# Nanobody mutations against a DUF2147 protein

The target was a DUF2147 domain-containing protein from Acidocella sp.

Target sequence: MRRNGYLALLFGALLFAPLTPAHATPSTVAASGQMMDEPPIGRWMTPDRDAVIQIAPCGTELCGQIVGMVLQPTDPVPRDWTGASLCGLTIIHAAAEREGDGRVLWRGSIINPHDGAAYHAQLTVGADHRLHLRGYVALPVFGLTQRWTAYNGPDATMDCRLSPTPRPMMTSASS

Starting nanobody, numbered sequentially rather than by an antibody scheme: EVQLVESGGGVVQPGGSLRLSCVASRIILSKSYMAWYRQTPGNQRDWLATIFPGDLTTYADSVKGRFTVSRDNAKNTVYLQMNSLRPEDTALYYCRDYTYNYWGQGTLVTVSS

In silico complex, binder last:
């Protein structure tokens, strides 16, 4: 049985792979005031389209749980570093923190479920209606930013399986 | 089952004030994330303000300084105090609960001479 490589890619890409796209300058709508104050609550699809994470209140904080994984029909449900199922695993904890300029940022941690390592995380919702998640070890300037898209598709099964044929959002990708 | 009922909408002149209420049932308001949104015809709902457990509040830039969100836990009610109203504030206003993702039916605010 292979370890679930696409979940490894999801979390590896978050943390230390030098994902150096050519110096494309997306118009980072770093709208400094608007995007940071809306809570990042919702269901979010990861950039590799491998997983859906639900971010919701858990006490006074927000928690992100794995609620969906895109799996081939014969793939087993992946397990974390302790051997427990990834389905329902809480991988994000975040709290609102007031900045010196009065804005609110969502800061906390994200866990790599393959090895249990925790990294710092900053979460905002952008004007593009995407979750901007920046993961880092020491300082945010050395981190990597991912953009997760809102997930409005069907619920996963009780073991977090999502349909293996998601609707294409960008066609002509190779199979 | 959670229910959110907004009230207090109406017609007001520019520069006027209005207070909206959102009465919640079957949730513990002091432990809830609650928000106000508004919607104009043909557009998506715009986030306006959130009140968190405790005293923390956040506002969209378009309403900061003019609108204030608050709650009264004894009445299980969230309020939106709207001051210095402008014609562009005319909209259907919604209350939202983030824990269960419930929305109220909305209350209409019209700002016109």
């Amino acid at each position: 049985m292979r370890r679930n490589g696409y979940l490894a890619l999801l979390f590896g890409a978050l943390l230390f792979a030098p994902l150096t796209p050519a110096h494309a300058t997306p118009s980072t709508v770093a709208a400094s005031g608007q995007m940071m104050d809306e809570p990042p609550i919702g269901r979010w699809m990861t950039p590799d389209r491998d997983a859906v994470i639900q971010i919701a209140p858990c006490g006074t904080e927000l928690c992100g749980q794995i609620v969906g994984m895109v799996l081939q029909p014969t793939d087993p449900v992946p397990r974390d570093w302790t051997g427990a199922s990834l389905c329902g695993l809480t991988i994000i904890h975040a709290a609102a923190e007031r900045e010196g300029d009065g804005r609110v940022l969502w800061r906390g941690s994200i866990i790599n479920p393959h090895d249990g390592a925790a990294y710092h995380a900053q979460l905002t919702v952008g004007a593009d209606h995407r979750l901007h998640l920046r993961g880092y070890v020491a300082l945010p300037v050395f981190g990597l930013t991912q953009r997760w898209t809102a997930y409005n598709g069907p619920d996963a099964t009780m073991d977090c399986r999502l349909s293996p044929t998601p609707r294409p959002m960008m066609t002509s990708a190779s199979s | 089952e959670v229910q959110l009922v907004e009230s207090g909408g109406g017609v007001v002149q520019p520069g006027g004030s209005l207070r909206l209420s959102c009465v919640a049932s079957r949730i513990i308001l002091s432990k809830s994330y609650m928000a106000w949104y508004r919607q104009t015809p043909g557009n998506q709902r715009d986030w306006l303000a959130t009140i968190f457990p405790g005293d923390l509040t956040t506002y969209a830039d378009s309403v900061k300084g003019r609108f204030t969100v608050s709650r009264d836990n004894a009445k299980n009610t969230v309020y939106l105090q709207m001051n210095s109203l402008r014609p562009e504030d005319t909209a259907l206003y919604y209350c939202r609960d983030y824990t269960y993702n419930y929305w109220g039916q909305g209350t209409l605010v019209t700002v016109s001479s």

Every structure and binding verdict here is a prediction from a modeled interface, not a measurement.

## Candidate 1: L56R/Y98W

L56R/Y98W lowered predicted affinity, so the starting design remained the incumbent. In the binder, Leu56 of CDR2 had grazed target Ala96 and Arg98, while Tyr98 of CDR3 had rested against target Pro39 and Ile41. The mutant could not be placed reliably, leaving charge repulsion near target Arg98 and crowding by tryptophan as conjectures.

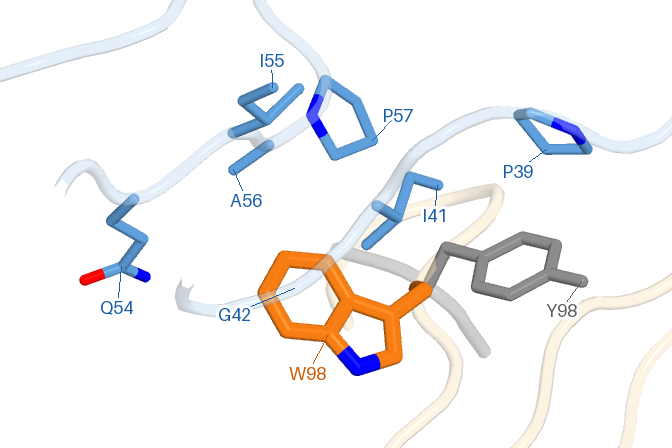
Y98W near target Pro39, Ile41 and Pro57, with the old side chain gray, the new one orange and target residues blue. In every panel, a dashed line is a polar contact in that particular model; the description keeps to bonds found in a majority of the models.

## Candidate 2: Y33F/T57E

Y33F/T57E greatly outperformed the start in silico and became the incumbent. In CDR1, Phe33 gave up tyrosine's hydrogen bond to the target Thr60 backbone but packed against Thr60 and Trp106 as well as Pro57 and Leu62. This largely nonpolar patch may prefer a ring without a hydroxyl. In CDR2, Glu57 formed a backbone hydrogen bond with target Arg98, which threonine had only brushed. Either mutation could have driven the gain.

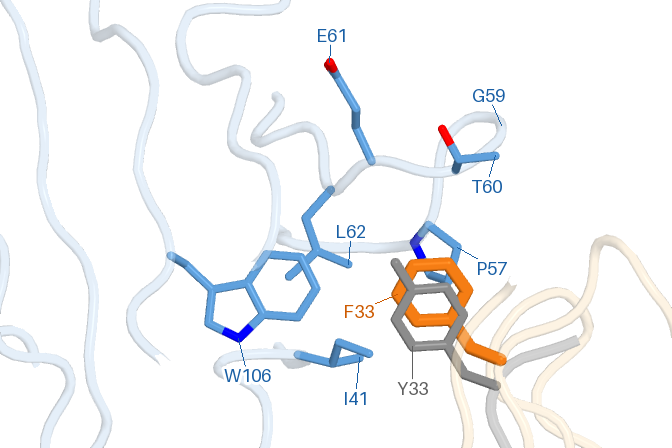
Y33F among target Pro57, Thr60, Leu62 and Trp106.

## Candidate 3: F52Y/L56Q/T99A

F52Y/L56Q/T99A was predicted to impair binding severely. The incumbent's Phe52 had lain against target Pro39 and Trp106, its Leu56 against Val104, and its Thr99 lightly against Pro57. Adding polar groups at the two hydrophobic CDR2 contacts may have been costly, but no dependable structure emerged to show it.

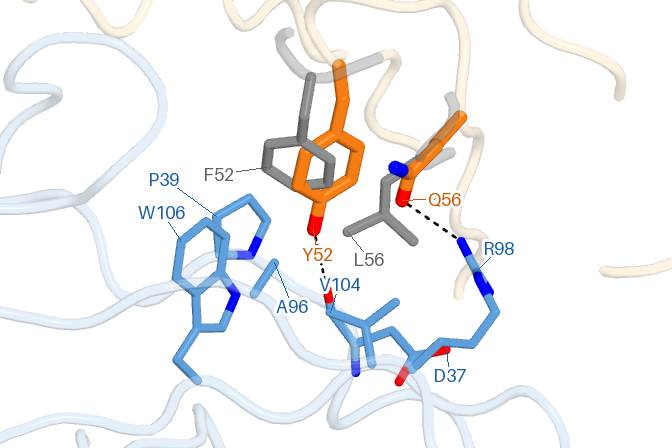
F52Y/L56Q near target Pro39, Val104 and Trp106.

## Candidate 4: F33Y/Y98R

F33Y/Y98R underperformed in silico, and the nanobody adopted a different pose. Its Tyr33 left the patch that phenylalanine had occupied and met target Ile41 instead. Binder Arg98 formed a salt bridge with target Glu38 and a hydrogen bond to the Ile41 backbone, but lost tyrosine's packing against Pro39 and Pro57. The new polar bonds apparently did not repay the lost packing.

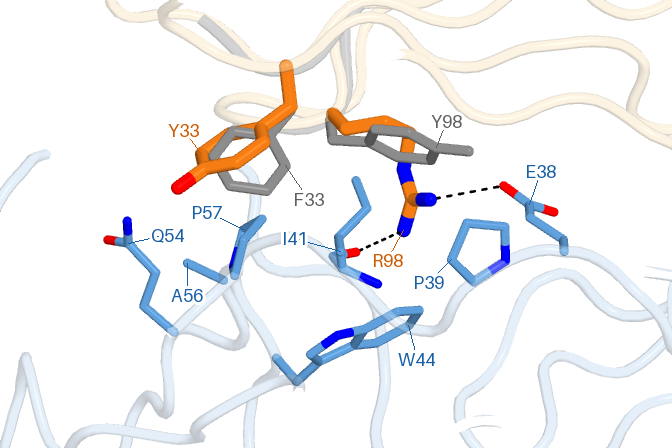
F33Y/Y98R near target Glu38, Pro39 and Ile41, with the old binder laid onto the new pose.

## Candidate 5: F52L/T99N

Predicted affinity was higher with F52L/T99N, and both mutations were carried forward. The binder's smaller Leu52 kept target Trp106 but released Pro39, as did binder Tyr98. In CDR3, Asn99 settled against target Pro57, which threonine had scarcely reached. That closer fit may have outweighed the losses, though the two mutations were not tested separately.

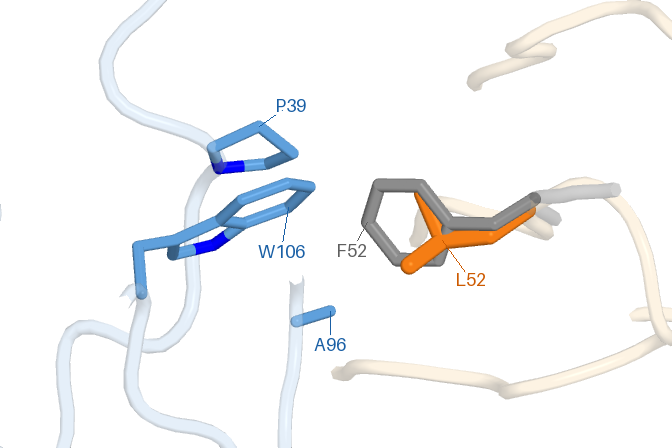
F52L beside target Pro39, Ala96 and Trp106.

## Candidate 6: T50D/L56Y

T50D/L56Y sharply lowered predicted affinity and yielded no trustworthy pose. In CDR2, Thr50 had packed against target Pro39, while Leu56 had skimmed Ala96, Arg98 and Val104. Aspartate would bring a negative charge against a proline and near the target's acidic Asp37 and Glu38, a plausible penalty, although the bulkier tyrosine could also have contributed.

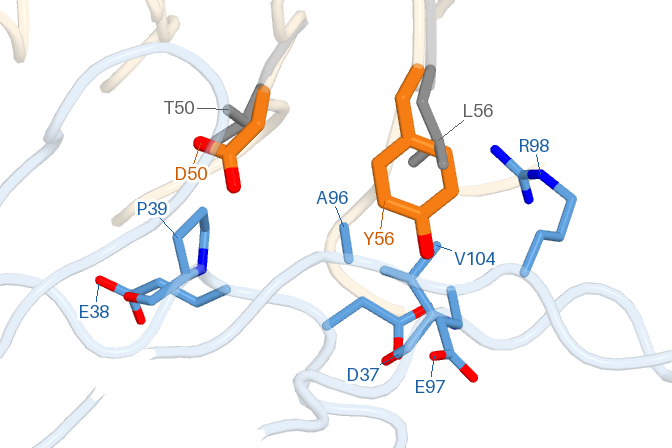
T50D/L56Y laid onto the earlier design's pose, near target Asp37, Glu38, Pro39 and Arg98.

## Candidate 7: L56A/E57N

L56A/E57N was predicted to impair binding. Binder Ala56 retained leucine's light contacts, whereas Asn57 lost the backbone hydrogen bond with target Arg98 and found no lasting replacement. That loss seemed the likelier cause, since a side chain can influence how its backbone sits.

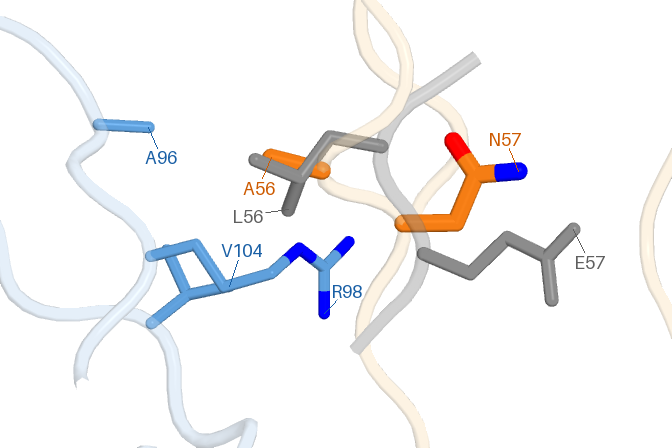
L56A/E57N beside target Ala96, Arg98 and Val104.

## Candidate 8: F33M/Y98H

F33M/Y98H fell far below the incumbent in silico. Binder Phe33 had covered the target patch around Leu62 and Trp106, and binder Tyr98 had leaned on Ile41 and Pro57. Flexible methionine and smaller, more polar histidine may have fitted these surfaces poorly, but the mutant's placement was too uncertain to tell.

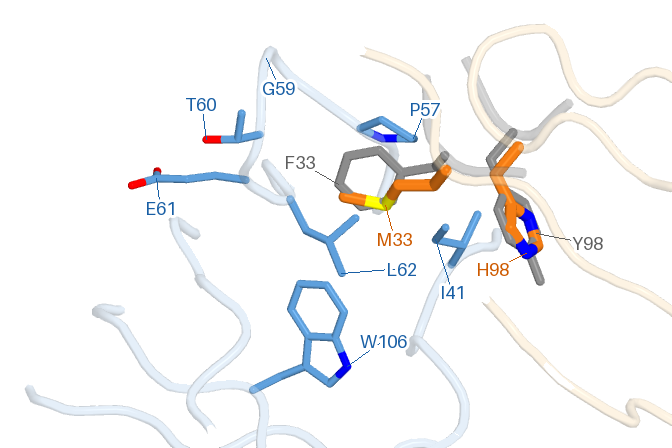
F33M/Y98H near target Ile41, Pro57, Leu62 and Trp106.

## Candidate 9: K31R/Y98F

With K31R/Y98F, predicted affinity was lower. In CDR1, Arg31 just reached target Gly59, where lysine had made no consistent contact. Binder Phe98 kept target Ile41 but lost Pro57, suggesting that tyrosine's hydroxyl helped this side chain span both residues.

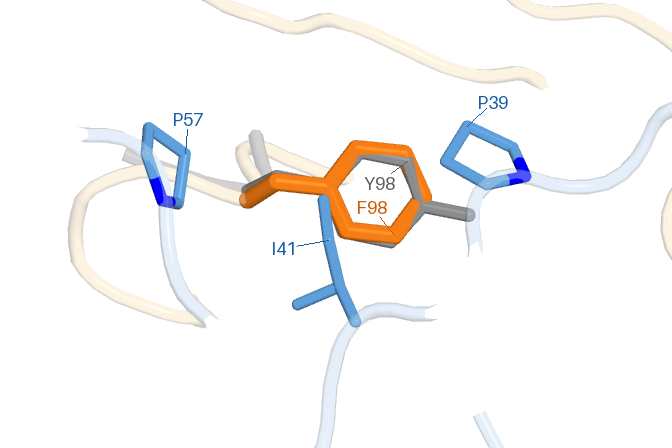
Y98F beside target Pro39, Ile41 and Pro57.

## Candidate 10: T50W/Y59K/Y98V

T50W/Y59K/Y98V underperformed badly in silico, with no reliable binding geometry. Binder Thr50 had contacted target Pro39, Tyr59 had grazed Asp37, and Tyr98 had spanned Ile41 and Pro57. Tryptophan may have been too large and valine too short, but the blame could not be divided among the three mutations.

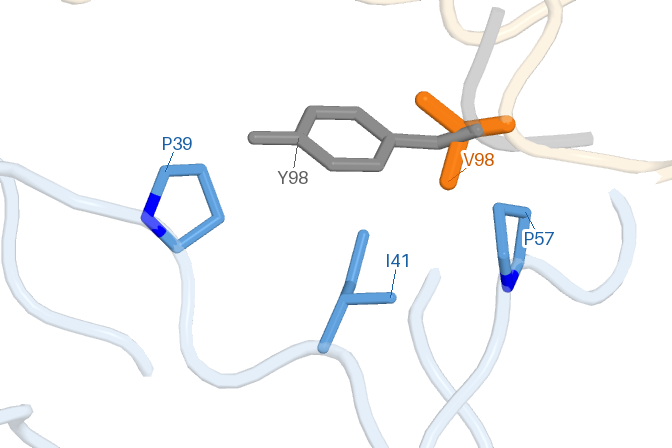
Y98V near target Pro39, Ile41 and Pro57.

## Candidate 11: L52I/T58I

L52I/T58I left predicted affinity essentially unchanged, and the incumbent stayed. Binder Ile52 only brushed target Ala96 and Trp106, loosening leucine's contact with the tryptophan. In CDR2, Ile58 kept threonine's packing against target Asp37 and Val104 but lost its hydrogen bond to the Asp37 backbone, which therefore appeared dispensable.

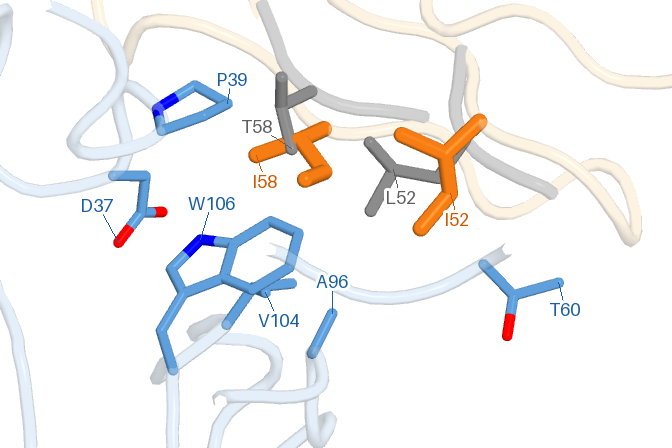
L52I/T58I near target Asp37, Ala96, Val104 and Trp106.

## Candidate 12: T50N/T58Q

Predicted affinity dropped steeply with T50N/T58Q. Binder Asn50 still met target Pro39, which binder Tyr98 also regained. Binder Gln58 kept the hydrogen bond to target Asp37 but no longer packed against it, and framework Lys64 lost its salt bridge to the same aspartate. A poorer fit around Asp37 may explain part of the drop.

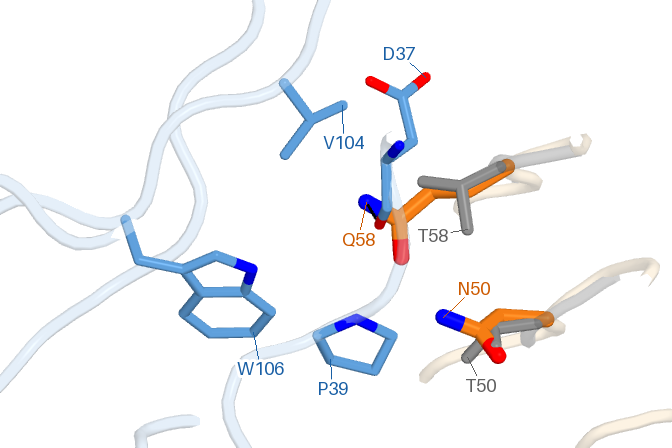
T50N/T58Q near target Asp37, Pro39 and Val104.

## Candidate 13: F33M/T50G

F33M/T50G was predicted to impair binding greatly. Binder Met33 retained most of phenylalanine's partners but lost target Thr60, while Gly50 had no side chain to offer Pro39. Binder Thr58 also lost its hydrogen bond to target Asp37. Although binder Tyr98 picked up Pro39, this apparently could not offset the thinner packing.

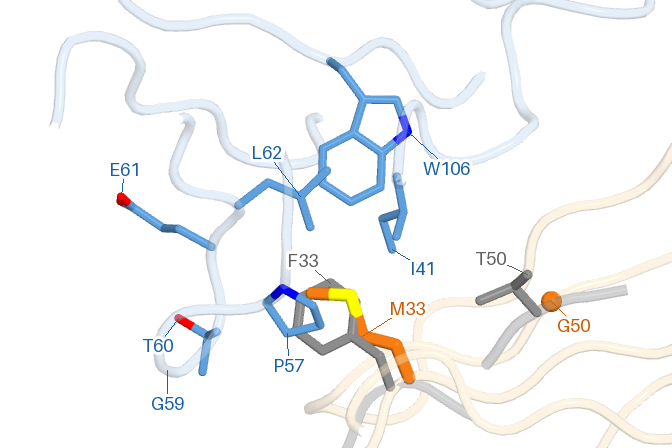
F33M/T50G with target Pro57, Thr60, Leu62 and Trp106.

## Candidate 14: F33Y/Y59K

F33Y/Y59K underperformed the incumbent in silico. Binder Tyr33 kept phenylalanine's partners and added target Ile41 and a hydrogen bond to the Thr60 backbone. Binder Lys59 grazed target Asp37, as tyrosine had. These contacts did not explain the decline, though stripping water from the new hydroxyl may have cost more than its bond returned.

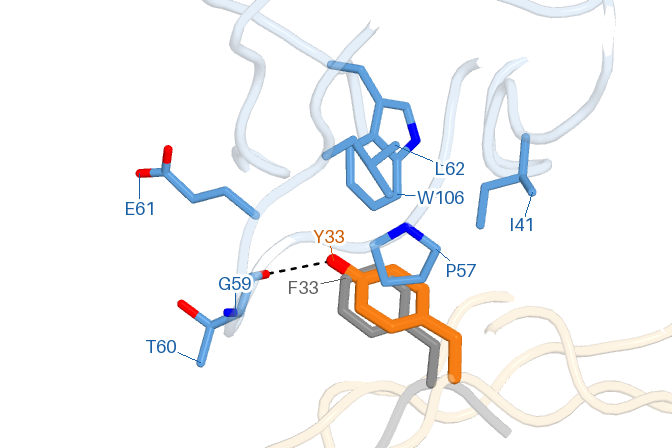
F33Y among target Ile41, Pro57, Thr60 and Trp106.

## Candidate 15: G54T/D55G/T58S

G54T/D55G/T58S was predicted to improve binding and became the incumbent. Within CDR2, Thr54 gained packing against target Thr60 that glycine had lacked, while position 55 made no stable contact before or after. Binder Ser58 still touched target Asp37 but lost the hydrogen bond and the Val104 contact. The new packing, perhaps helped by glycine's flexibility next door, may have outweighed those losses.

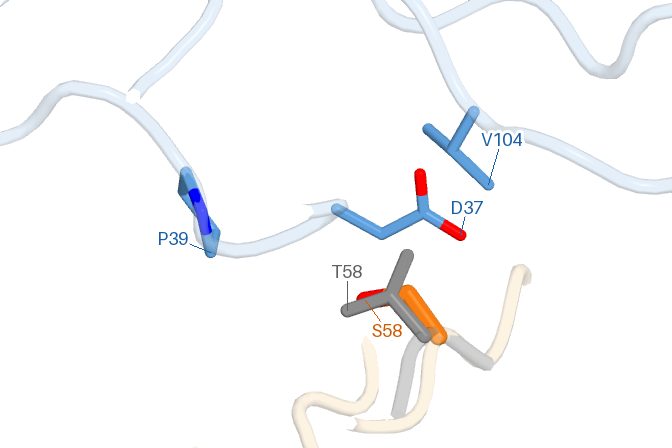
T58S beside target Asp37, Pro39 and Val104.

## Candidate 16: F33Y/E57Q

F33Y/E57Q gave a much lower predicted affinity. Binder Tyr33 traded packing against target Thr60 and Glu61 for hydrogen bonds to their backbones and reached Ile41, while Gln57 preserved the backbone bond with target Arg98. The contacts offered no clear cause; hydroxyl burial and the loss of a negative charge near that arginine were both possibilities.

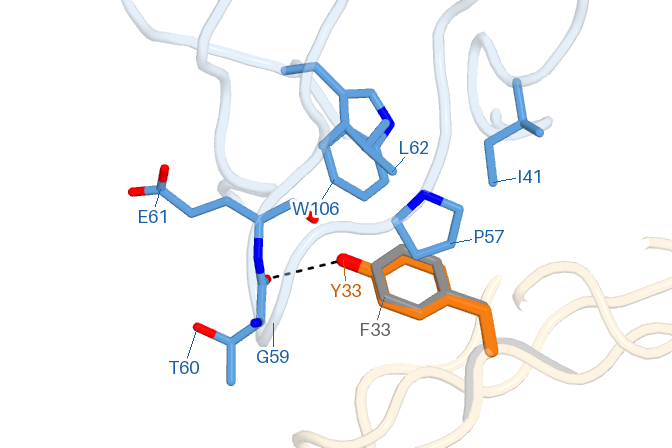
F33Y near target Ile41, Thr60, Glu61 and Leu62.

## Candidate 17: F33L/N99W

F33L/N99W underperformed by a wide margin in silico and could not be positioned with confidence. The incumbent's Phe33 and Asn99 had both pressed against target Pro57. Leucine may have underfilled the ring's broad site, or tryptophan may have crowded its edge.

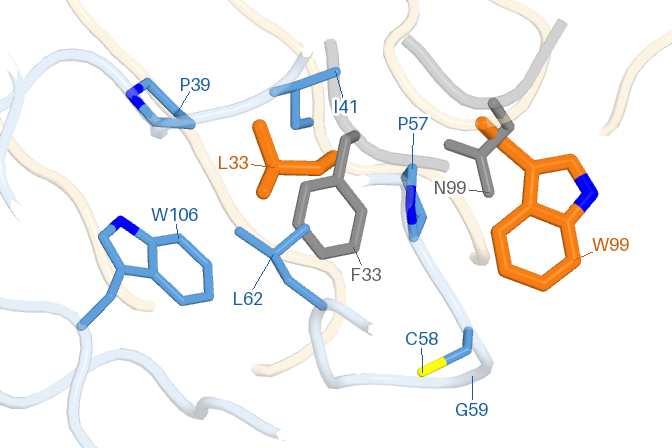
F33L/N99W near target Pro57, Leu62 and Trp106.

## Candidate 18: F33L/Y98R

Predicted affinity was far lower for F33L/Y98R. Binder Leu33 contacted target Pro39 and Ile41 in place of phenylalanine's whole patch, and binder Arg98 kept Ile41 but lost Pro57. Removing both rings probably cost the nanobody much of its fit around that proline.

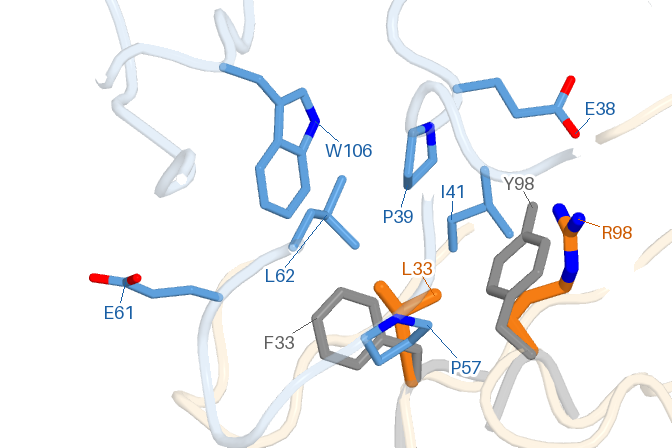
F33L/Y98R near target Pro39, Ile41, Pro57 and Trp106.

## The resulting design: Y33F/F52L/G54T/D55G/T57E/T58S/T99N

Candidate 15, which also carried the mutations of candidates 2 and 5, was the best overall. Its interface was modeled with confidence, and its predicted affinity was far higher than the starting nanobody's.

Final sequence: EVQLVESGGGVVQPGGSLRLSCVASRIILSKSFMAWYRQTPGNQRDWLATILPTGLESYADSVKGRFTVSRDNAKNTVYLQMNSLRPEDTALYYCRDYNYNYWGQGTLVTVSS

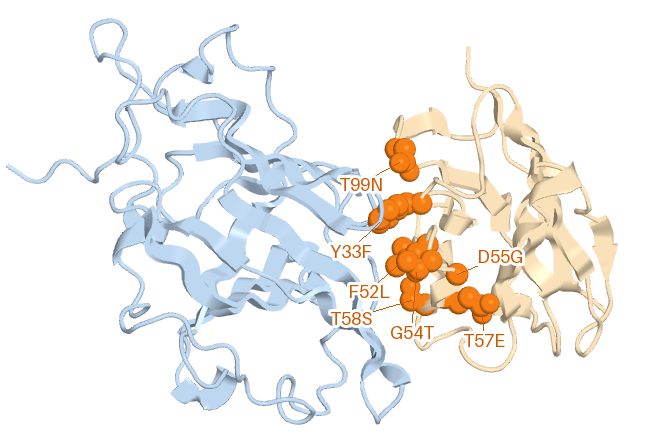
The final complex, with the target pale blue, the binder pale orange and side chains that differ from the start as orange spheres.

## What the predictions favored

The predictions favored two aromatic anchors on the binder: Phe33 against target Pro57, Thr60, Glu61, Leu62 and Trp106, and Tyr98 across Ile41 and Pro57, with binder Asn99 alongside. Every candidate that replaced either ring fared worse, although each carried other mutations too.

In CDR2, they favored compact threonines at 50 and 54 against target Pro39 and Thr60, leucine at 52 against Trp106, leucine at 56 against Ala96, Arg98 and Val104, and glutamate at 57 beside Arg98. Binder position 58 accommodated threonine, serine or isoleucine. The framework contributed as well in the final model: Trp47 covered target Asp37, Glu38 and Pro39, while binder Lys64 and Asp61 formed salt bridges with target Asp37 and Arg103, respectively.

The predictions argued against a hydroxyl or a nonaromatic side chain at binder position 33, against replacing Thr50 or Tyr98, and against trading close nonpolar packing for extra polar bonds.